# Mutating a nanobody against a TF-B3 domain-containing protein

The target is a TF-B3 domain-containing protein from Malvaceae: MASFTKELSEVDAKKQMAIPSNFVEHLPSHGGGNTIYLPVVDVDGKVWRFGYYTRSGENSQYPKPVFQGDWHQFVKAKKLVAGDQIIFRIERDAAGHERYTIAAQKPTKLFGHVLDWGKEF

The starting nanobody, numbered sequentially along its chain, is: EVQLVESGGGLVKPGGSLRLSCAASGFTVSNYHLAWFRQAPGKEREFVSKILSSGLTFYADSVKGRFTISRDNAKNSLYLQMNSLRAEDTAVYYCARQTPGIVYLDYIWGQGTLVTVSS

A model of the two together, with the target as the first chain:
């Protein structure tokens, strides 16, 4: 249904991943708090609990929602670095259950330029 | 305890209108994304409309221009105004609040209210 693709920055890979602001409408509300934990399933079927966090300042003109929590362990487990890419998706199964899925891709480079993205892992 | 109670369903002729209500308790509606789903006999439950905590609204293509989702924060309630009803709108309509589950994005569901569109 909805997805975003993001090439990871240094901050995304080392600290916390900034969520594209146009994707926030597809994520659950925080329910009056600052953090909720989303179950996110990878290509191998492992469930990661990403911390979906928005800094305080609910009237901020420039909110900065991020993934943290298991995001750090996902990056470590998948050996992701800046310049790698992730694809985050909302999927529905035949029973109508919605879930978040994530995949990663390594770039294939020639002369320092990305020619293609590798298989999803 | 979180509860959602739908009302306002009934029998209506094609081309008619109906307004569904959902009284929420145990949480503040303005803090959550809320939705209407429906399930016709023998079919899977399907998305109808959603209102985000921000107030932004979304609609399934099959109901755009005919249905309007709204909420009343003072009454802690969600509404679905259904106009230009068609036979294919016949279903049990459910009010829902989204919540993360263990593997899936779960919903807290009401018991549903039946809408029958028939001559």
């Amino acid at each position: 249904m909805a997805s975003f693709t993001k090439e990871l920055s240094e901050v995304d890979a080392k600290k916390q991943m900034a969520i594209p602001s146009n994707f926030v409408e597809h994520l659950p509300s925080h329910g009056g708090g600052n953090t909720i934990y989303l179950p996110v399933v990878d290509v191998d079927g492992k469930v990661w609990r990403f911390g979906y966090y928005t800094r305080s300042g609910e009237n901020s003109q420039y909110p900065k929602p991020v993934f943290q929590g298991d995001w750090h362990q996902f990056v470590k487990a998948k050996k992701l670095v800046a310049g790698d890419q992730i694809i985050f998706r909302i999927e529905r199964d035949a029973a109508g259950h919605e879930r978040y899925t994530i995949a990663a891709q390594k770039p294939t480079k020639l002369f320092g330029h990305v020619l293609d993205w590798g298989k999803e892992f | 305890e979180v509860q959602l109670v739908e009302s306002g369903g009934g029998l209506v002729k094609p081309g008619g209108s109906l307004r569904l209500s959902c009284a929420a308790s145990g949480f503040t509606v303005s803090n959550y994304h809320l939705a209407w789903f429906r399930q016709a006999p023998g079919k899977e439950r399907e998305f109808v409309s959603k209102i985000l905590s921000s107030g932004l609204t979304f609609y399934a293509d099959s109901v755009k221009g005919r249905f309007t989702i709204s909420r009343d924060n003072a009454k802690n309630s969600l509404y679905l105004q259904m106009n230009s009803l068609r036979a294919e709108d016949t279903a049990v309509y459910y009010c829902a609040r989204q919540t993360p589950g263990i593997v899936y994005l779960d919903y807290i569901w009401g018991q549903g209210t039946l809408v029958t569109v028939s001559s």

All structures and outcomes here are computed predictions, and none has been confirmed by experiment.

## Gly101Ile

In which direction does Gly101Ile push binding? Downward, by prediction. Gly101, in the binder's CDR3, grazes target Pro39 and Arg49, and with isoleucine the binder cannot be placed reliably. Perhaps the loop needs glycine's small size or flexibility. The starting design remains our template, the best so far.

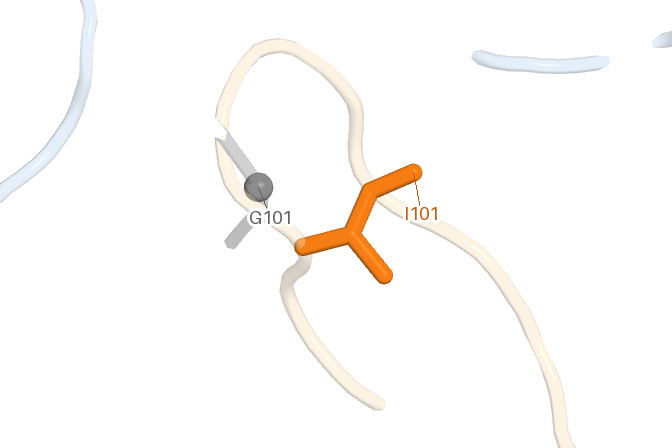
Gly101Ile, with old in gray and new in orange; target residues, blue in close-ups, are too distant to appear here. Throughout, dashed lines are the polar contacts of just the one model drawn; some don't hold up in repeat predictions, and the text doesn't count them.

## Pro100Ile/Ile102Glu/Tyr104Arg/Asp106Glu

Is it true that Pro100Ile/Ile102Glu/Tyr104Arg/Asp106Glu changes binding very little? No, predicted binding improves, and this CDR3 variant becomes the template. Ile100 keeps proline's contact with target Pro28 and adds Ile36 and Pro39, plausibly covering more nonpolar surface. Glu102 makes a backbone hydrogen bond to target Arg49. Arg104 lies against target His97 and Arg99, giving up tyrosine's contact with Glu98, while position 106 has no lasting contact either way. No single mutation can claim the gain.

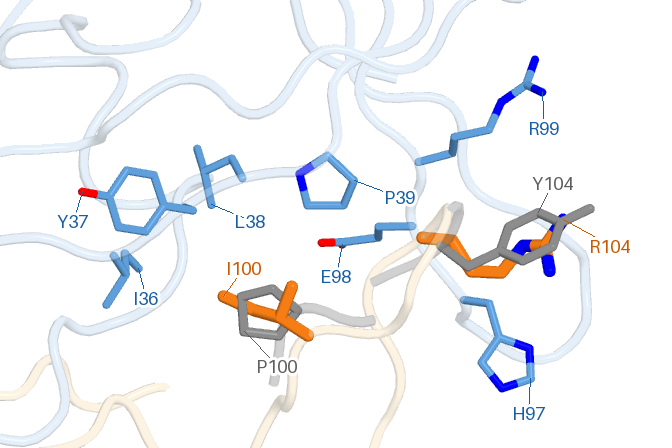
Tyr104Arg and Pro100Ile near target Ile36, Pro39, His97 and Arg99.

## Asn31Arg/Lys50His/Val103Trp/Tyr107Thr

If Asn31Arg/Lys50His/Val103Trp/Tyr107Thr were the only difference from the template, would binding remain the same? No, it is predicted to fall steeply. In the template, Asn31 in CDR1 and Lys50 in CDR2 hydrogen-bond to the target backbone at Gly31 and Glu25, respectively. Disturbed bonds or tryptophan's bulk could be responsible, but there is no dependable complex to inspect.

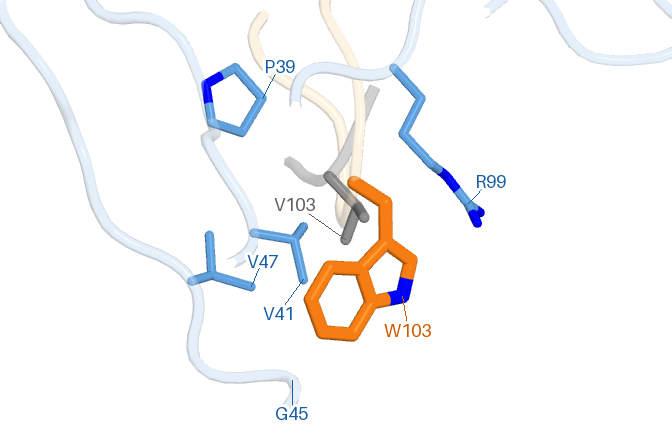
Val103Trp near target Pro39, Val41, Val47 and Arg99.

## Ser53Thr

Is the binder improved by Ser53Thr? It appears so in the prediction, and Thr53 joins the template. Local contacts do not explain why: this CDR2 serine brushes target Ser29, and threonine touches nothing consistently. Elsewhere, framework Phe37 and Phe47 now meet target Gly96 and Arg92, and binder Lys50 forms a salt bridge with target Glu98, while CDR1 releases target Gly31. The benefit may be indirect.

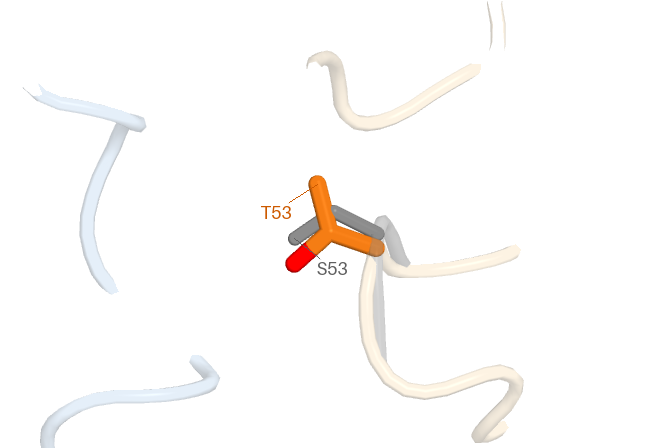
Ser53Thr, with the old binder overlaid on the new pose and no target residue near enough to draw.

## Arg104Pro

Is the Arg104Pro variant predicted to bind less well than the template? Yes, much weaker binding is expected. Arg104 currently forms a salt bridge with target Asp93 and rests on His97 and Arg99. Proline lacks that reach and charge and constrains the backbone, which may be why no convincing complex emerges.

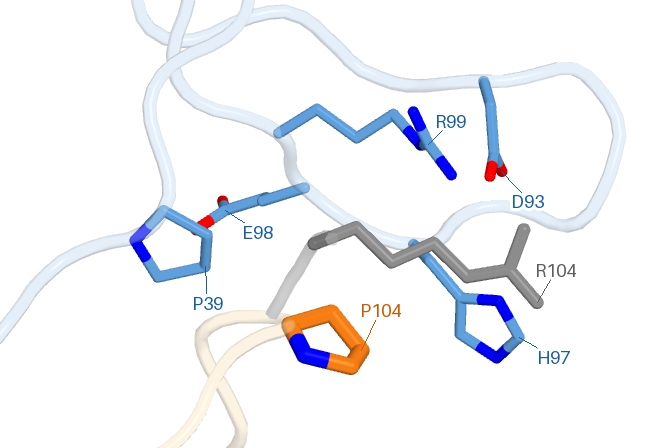
Arg104Pro near target Asp93, His97 and Arg99.

## Gly101Leu/Val103Ala/Leu105Val/Tyr107Phe

What does Gly101Leu/Val103Ala/Leu105Val/Tyr107Phe do to the interaction? It greatly loosens the modelled interaction. Val105 retains leucine's backbone bond to target Glu98, but Phe107 loses tyrosine's contact with target His97. The binder shifts, forfeiting its new framework contacts and the Lys50 salt bridge. Replacing Gly101 is one suspect, given the isoleucine result.

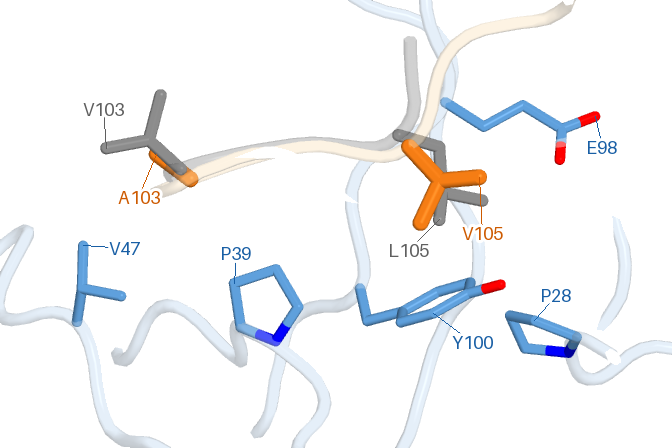
Leu105Val and Val103Ala near target Pro28, Pro39, Glu98 and Tyr100.

## Leu56Lys/Phe58Tyr/Glu102Pro/Arg104Tyr

Which way does Leu56Lys/Phe58Tyr/Glu102Pro/Arg104Tyr move binding? Predicted binding stays about level, so the template stands. Lys56 forms a salt bridge with target Glu25, and Tyr104 hydrogen-bonds to target Asp93 in place of arginine's salt bridge. Pro102 preserves the backbone bond to target Arg49, which evidently does not require glutamate. The Phe37 and Phe47 contacts and the Lys50 salt bridge disappear, so gains and losses may cancel.

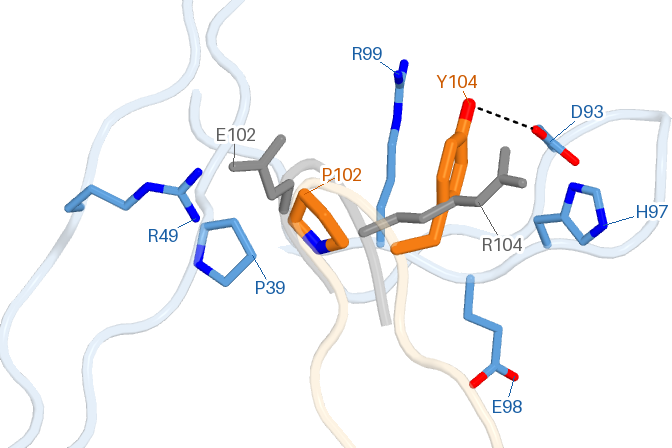
Arg104Tyr and Glu102Pro near target Arg49, Asp93, His97 and Arg99.

## Leu105Tyr

True or false: Leu105Tyr hardly alters binding? False; computed binding deteriorates sharply. Leu105 pairs its backbone with target Glu98 and nestles against that residue and target Tyr100. The variant finds no clear placement, suggesting that a large ring with a polar tip fits poorly here.

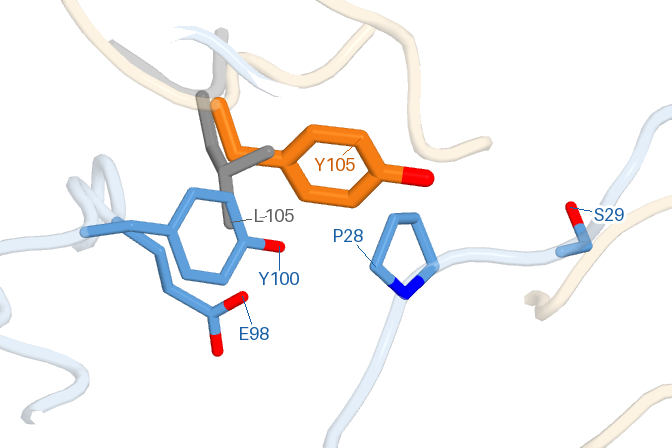
Leu105Tyr near target Pro28, Glu98 and Tyr100.

## Leu56Arg/Ile100Met/Glu106Arg/Tyr107Thr

With only Leu56Arg/Ile100Met/Glu106Arg/Tyr107Thr changed, would binding hold steady? No, a large decrease is predicted. The template sets Leu56 against target Glu25, Ile100 against target Pro28 and Pro39, and Tyr107 against target His97. Altered packing or added positive charge might be at fault, but the variant's structure is too uncertain to tell.

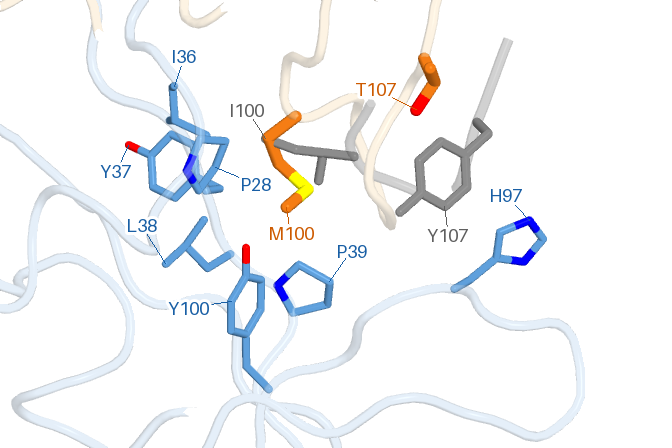
Ile100Met and Tyr107Thr near target Pro28, Pro39 and His97.

## Asn31Gln/Leu52Thr/Arg104Lys/Leu105Phe

Does Asn31Gln/Leu52Thr/Arg104Lys/Leu105Phe improve the binder? It appears not; predicted binding worsens greatly, with no trustworthy bound arrangement. Threonine may be too short to replace Leu52 against target Glu25 and His26, and phenylalanine again puts a ring at 105. Lysine keeps the charge at 104, but its own effect cannot be separated out.

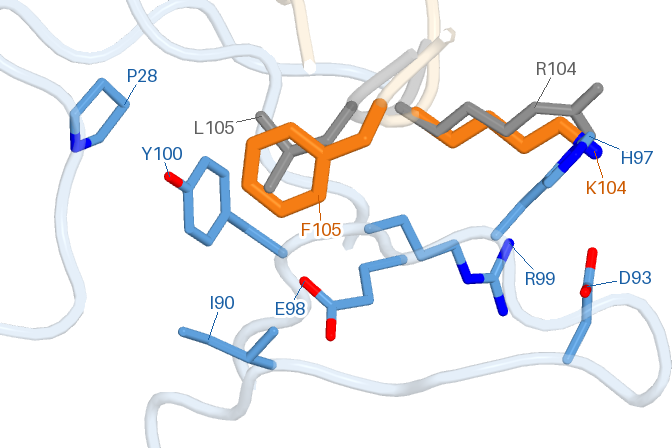
Leu105Phe and Arg104Lys near target Asp93, His97, Glu98 and Tyr100.

## His33Lys

Would the His33Lys variant be expected to bind less well? Yes, weaker binding is predicted. His33 in CDR1 hydrogen-bonds to the target backbone at Glu25 and Leu27, whereas lysine bonds to the backbone of His26. Binder Leu105 gains a bond to target His97, but Phe47 and Leu52 lose contact with target Arg92 and His26, respectively. The compact ring probably suits this stretch better than a flexible amine.

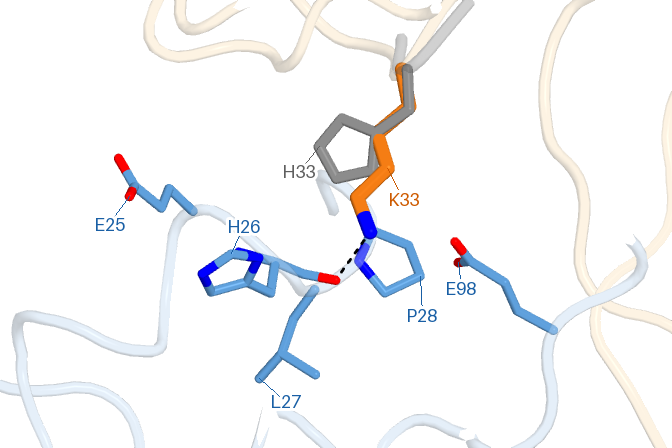
His33Lys near target Glu25, His26 and Leu27.

## Leu105Gln

Can you say what Leu105Gln does to the interaction? It is predicted to loosen it severely, leaving the binder without a settled position. Glutamine is close to leucine in size but polar, so the packing against target Glu98 and Tyr100 seems to need a hydrophobic side chain.

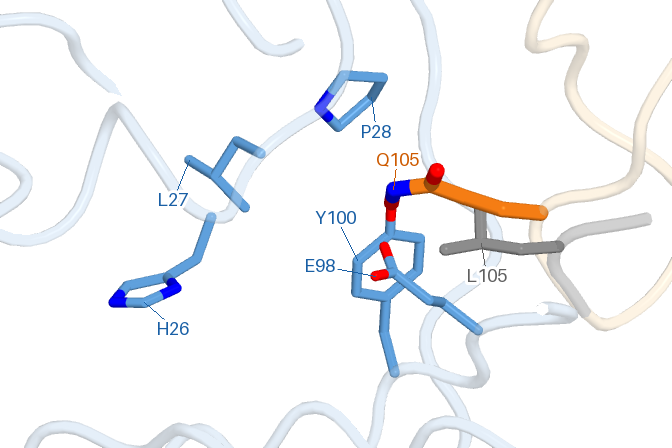
Leu105Gln near target Pro28, Glu98 and Tyr100.

## Leu56Ser

In which direction does Leu56Ser push binding? Strongly upward, by prediction, and the variant becomes the template. In CDR2, leucine merely leans on target Glu25, while serine hydrogen-bonds to it, and a hydroxyl is plausibly the better partner for a carboxylate. Binder Asn31 also gains a backbone bond with target His30 and contacts with His30 and Gly31.

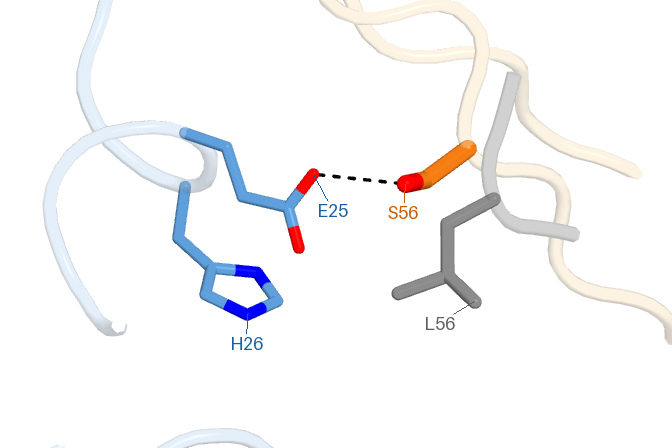
Leu56Ser near target Glu25 and His26.

## Ser56Met/Val103Trp/Leu105Thr/Tyr107Lys

Is it true that Ser56Met/Val103Trp/Leu105Thr/Tyr107Lys makes little difference? No, modelled binding deteriorates badly. Met56 loses the hydrogen bond to target Glu25, and the binder shifts, moving CDR1 from target His30 toward Gly31 and Gly32. Trp103 rests on target Arg99 and Thr105 keeps the backbone pairing with target Glu98, apparently without compensating.

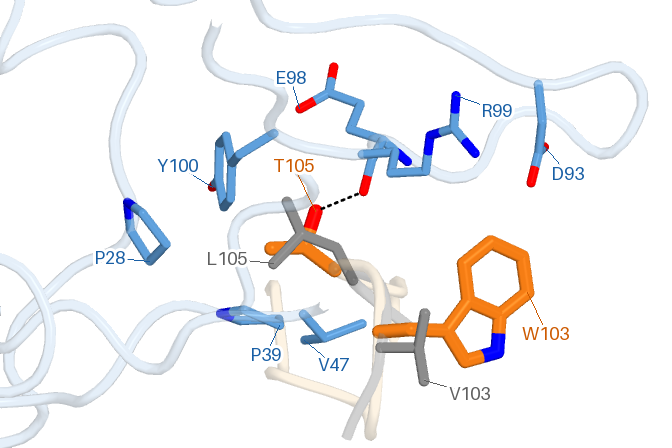
Leu105Thr and Val103Trp near target Glu98, Arg99 and Tyr100.

## Ser56Gly

If Ser56Gly were the only difference, would binding remain the same? No, it is computed to drop sharply. The hydrogen bond to target Glu25 vanishes and binder Ile100 leaves target His30, although Glu102 gains a salt bridge with target Arg49. This suggests that serine's advantage over leucine comes from its hydroxyl, since smallness alone is insufficient.

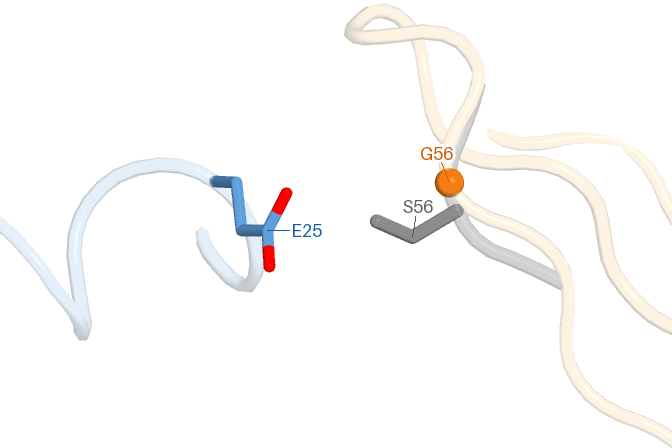
Ser56Gly near target Glu25.

## Tyr32Leu/Leu52Asn/Val103Gly/Leu105Val

Is the binder improved by Tyr32Leu/Leu52Asn/Val103Gly/Leu105Val? Apparently not; predicted binding is far worse, and the docking becomes uncertain. In the template, Tyr32 meets target His30, Leu52 meets target Glu25 and His26, and Leu105 meets target Glu98 and Tyr100. Every mutation removes nonpolar surface, so the damage may be cumulative.

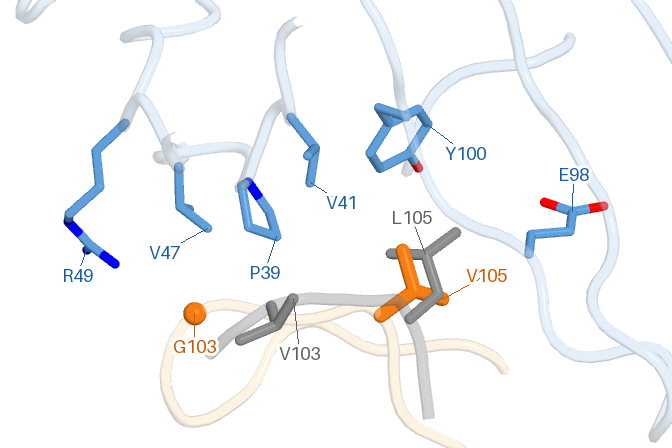
Leu105Val and Val103Gly near target Pro39, Val41, Glu98 and Tyr100.

## Gly101Ala

Is weaker binding to be expected from Gly101Ala? Yes, far weaker binding is predicted, with no well-defined complex. Glycine's faint contacts with target Pro39 and Arg49 do not explain this. Since both alanine and isoleucine hurt, the loop may need a conformation or close approach that only glycine allows.

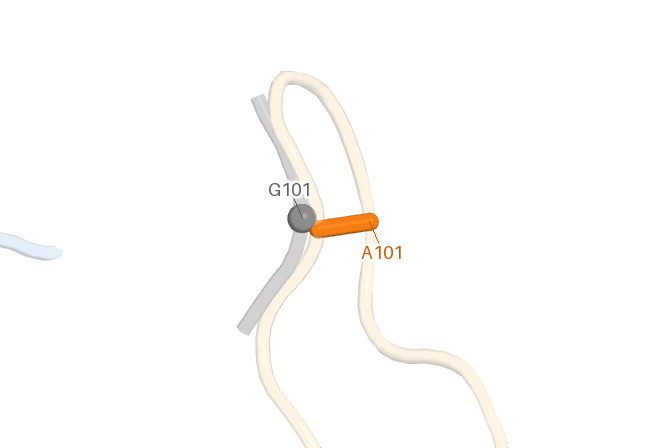
Gly101Ala, with no target residue close enough to show.

## Arg104Asn

What does Arg104Asn do to the interaction? It loosens the predicted interaction greatly. Asparagine hydrogen-bonds to target Arg99 but gives up arginine's packing along His97 and Arg99. Binder Val103 gains contact with target Val47, while CDR1 loses target His30. Broad contact, which tyrosine also offers, seems to matter more at 104 than this polar bond.

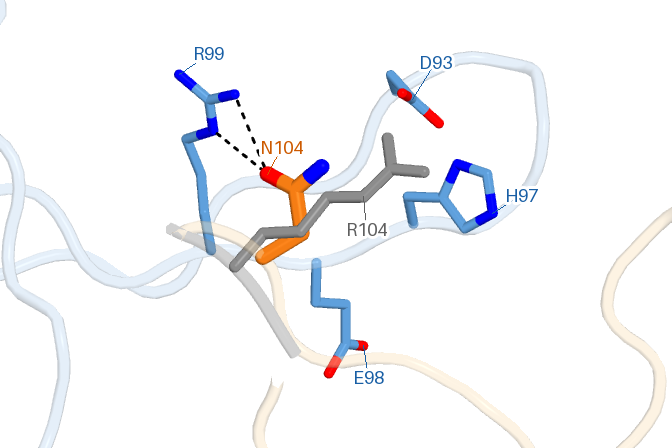
Arg104Asn near target Asp93, His97 and Arg99.

## Ser53Thr/Leu56Ser/Pro100Ile/Ile102Glu/Tyr104Arg/Asp106Glu

These mutations make up the best design, predicted to bind far better than the start: EVQLVESGGGLVKPGGSLRLSCAASGFTVSNYHLAWFRQAPGKEREFVSKILTSGSTFYADSVKGRFTISRDNAKNSLYLQMNSLRAEDTAVYYCARQTIGEVRLEYIWGQGTLVTVSS

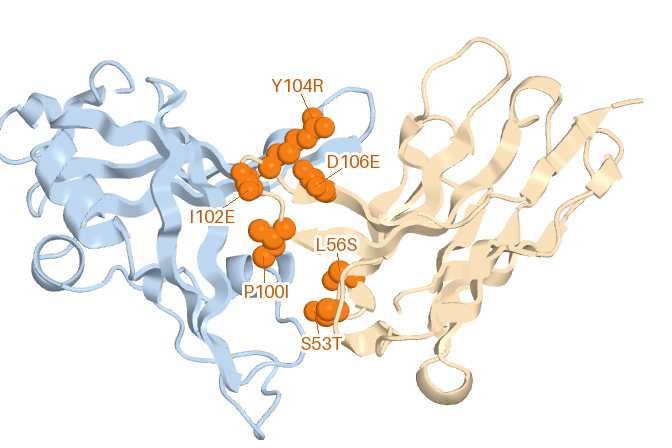
The whole final complex, target pale blue and binder pale orange, with side chains that differ from the start as orange spheres.

What, then, does this target want from a binder? In CDR3, the predictions favor glycine at 101, a large side chain such as arginine at 104 along target His97 and Arg99, and leucine at 105 against target Glu98 and Tyr100. Ile100 against the target's prolines also looks suitable, though it is never tested alone.

Around target Glu25 to Leu27, they favor hydrogen bonds from His33 and Ser56, with Leu52 packed alongside. Thr53 seems to help indirectly, accompanying framework contacts and the salt bridge from Lys50 to target Glu98.

The predictions argue against replacing Gly101, placing proline or asparagine at 104, making 105 aromatic or polar, putting lysine at 33, or removing the hydroxyl at 56.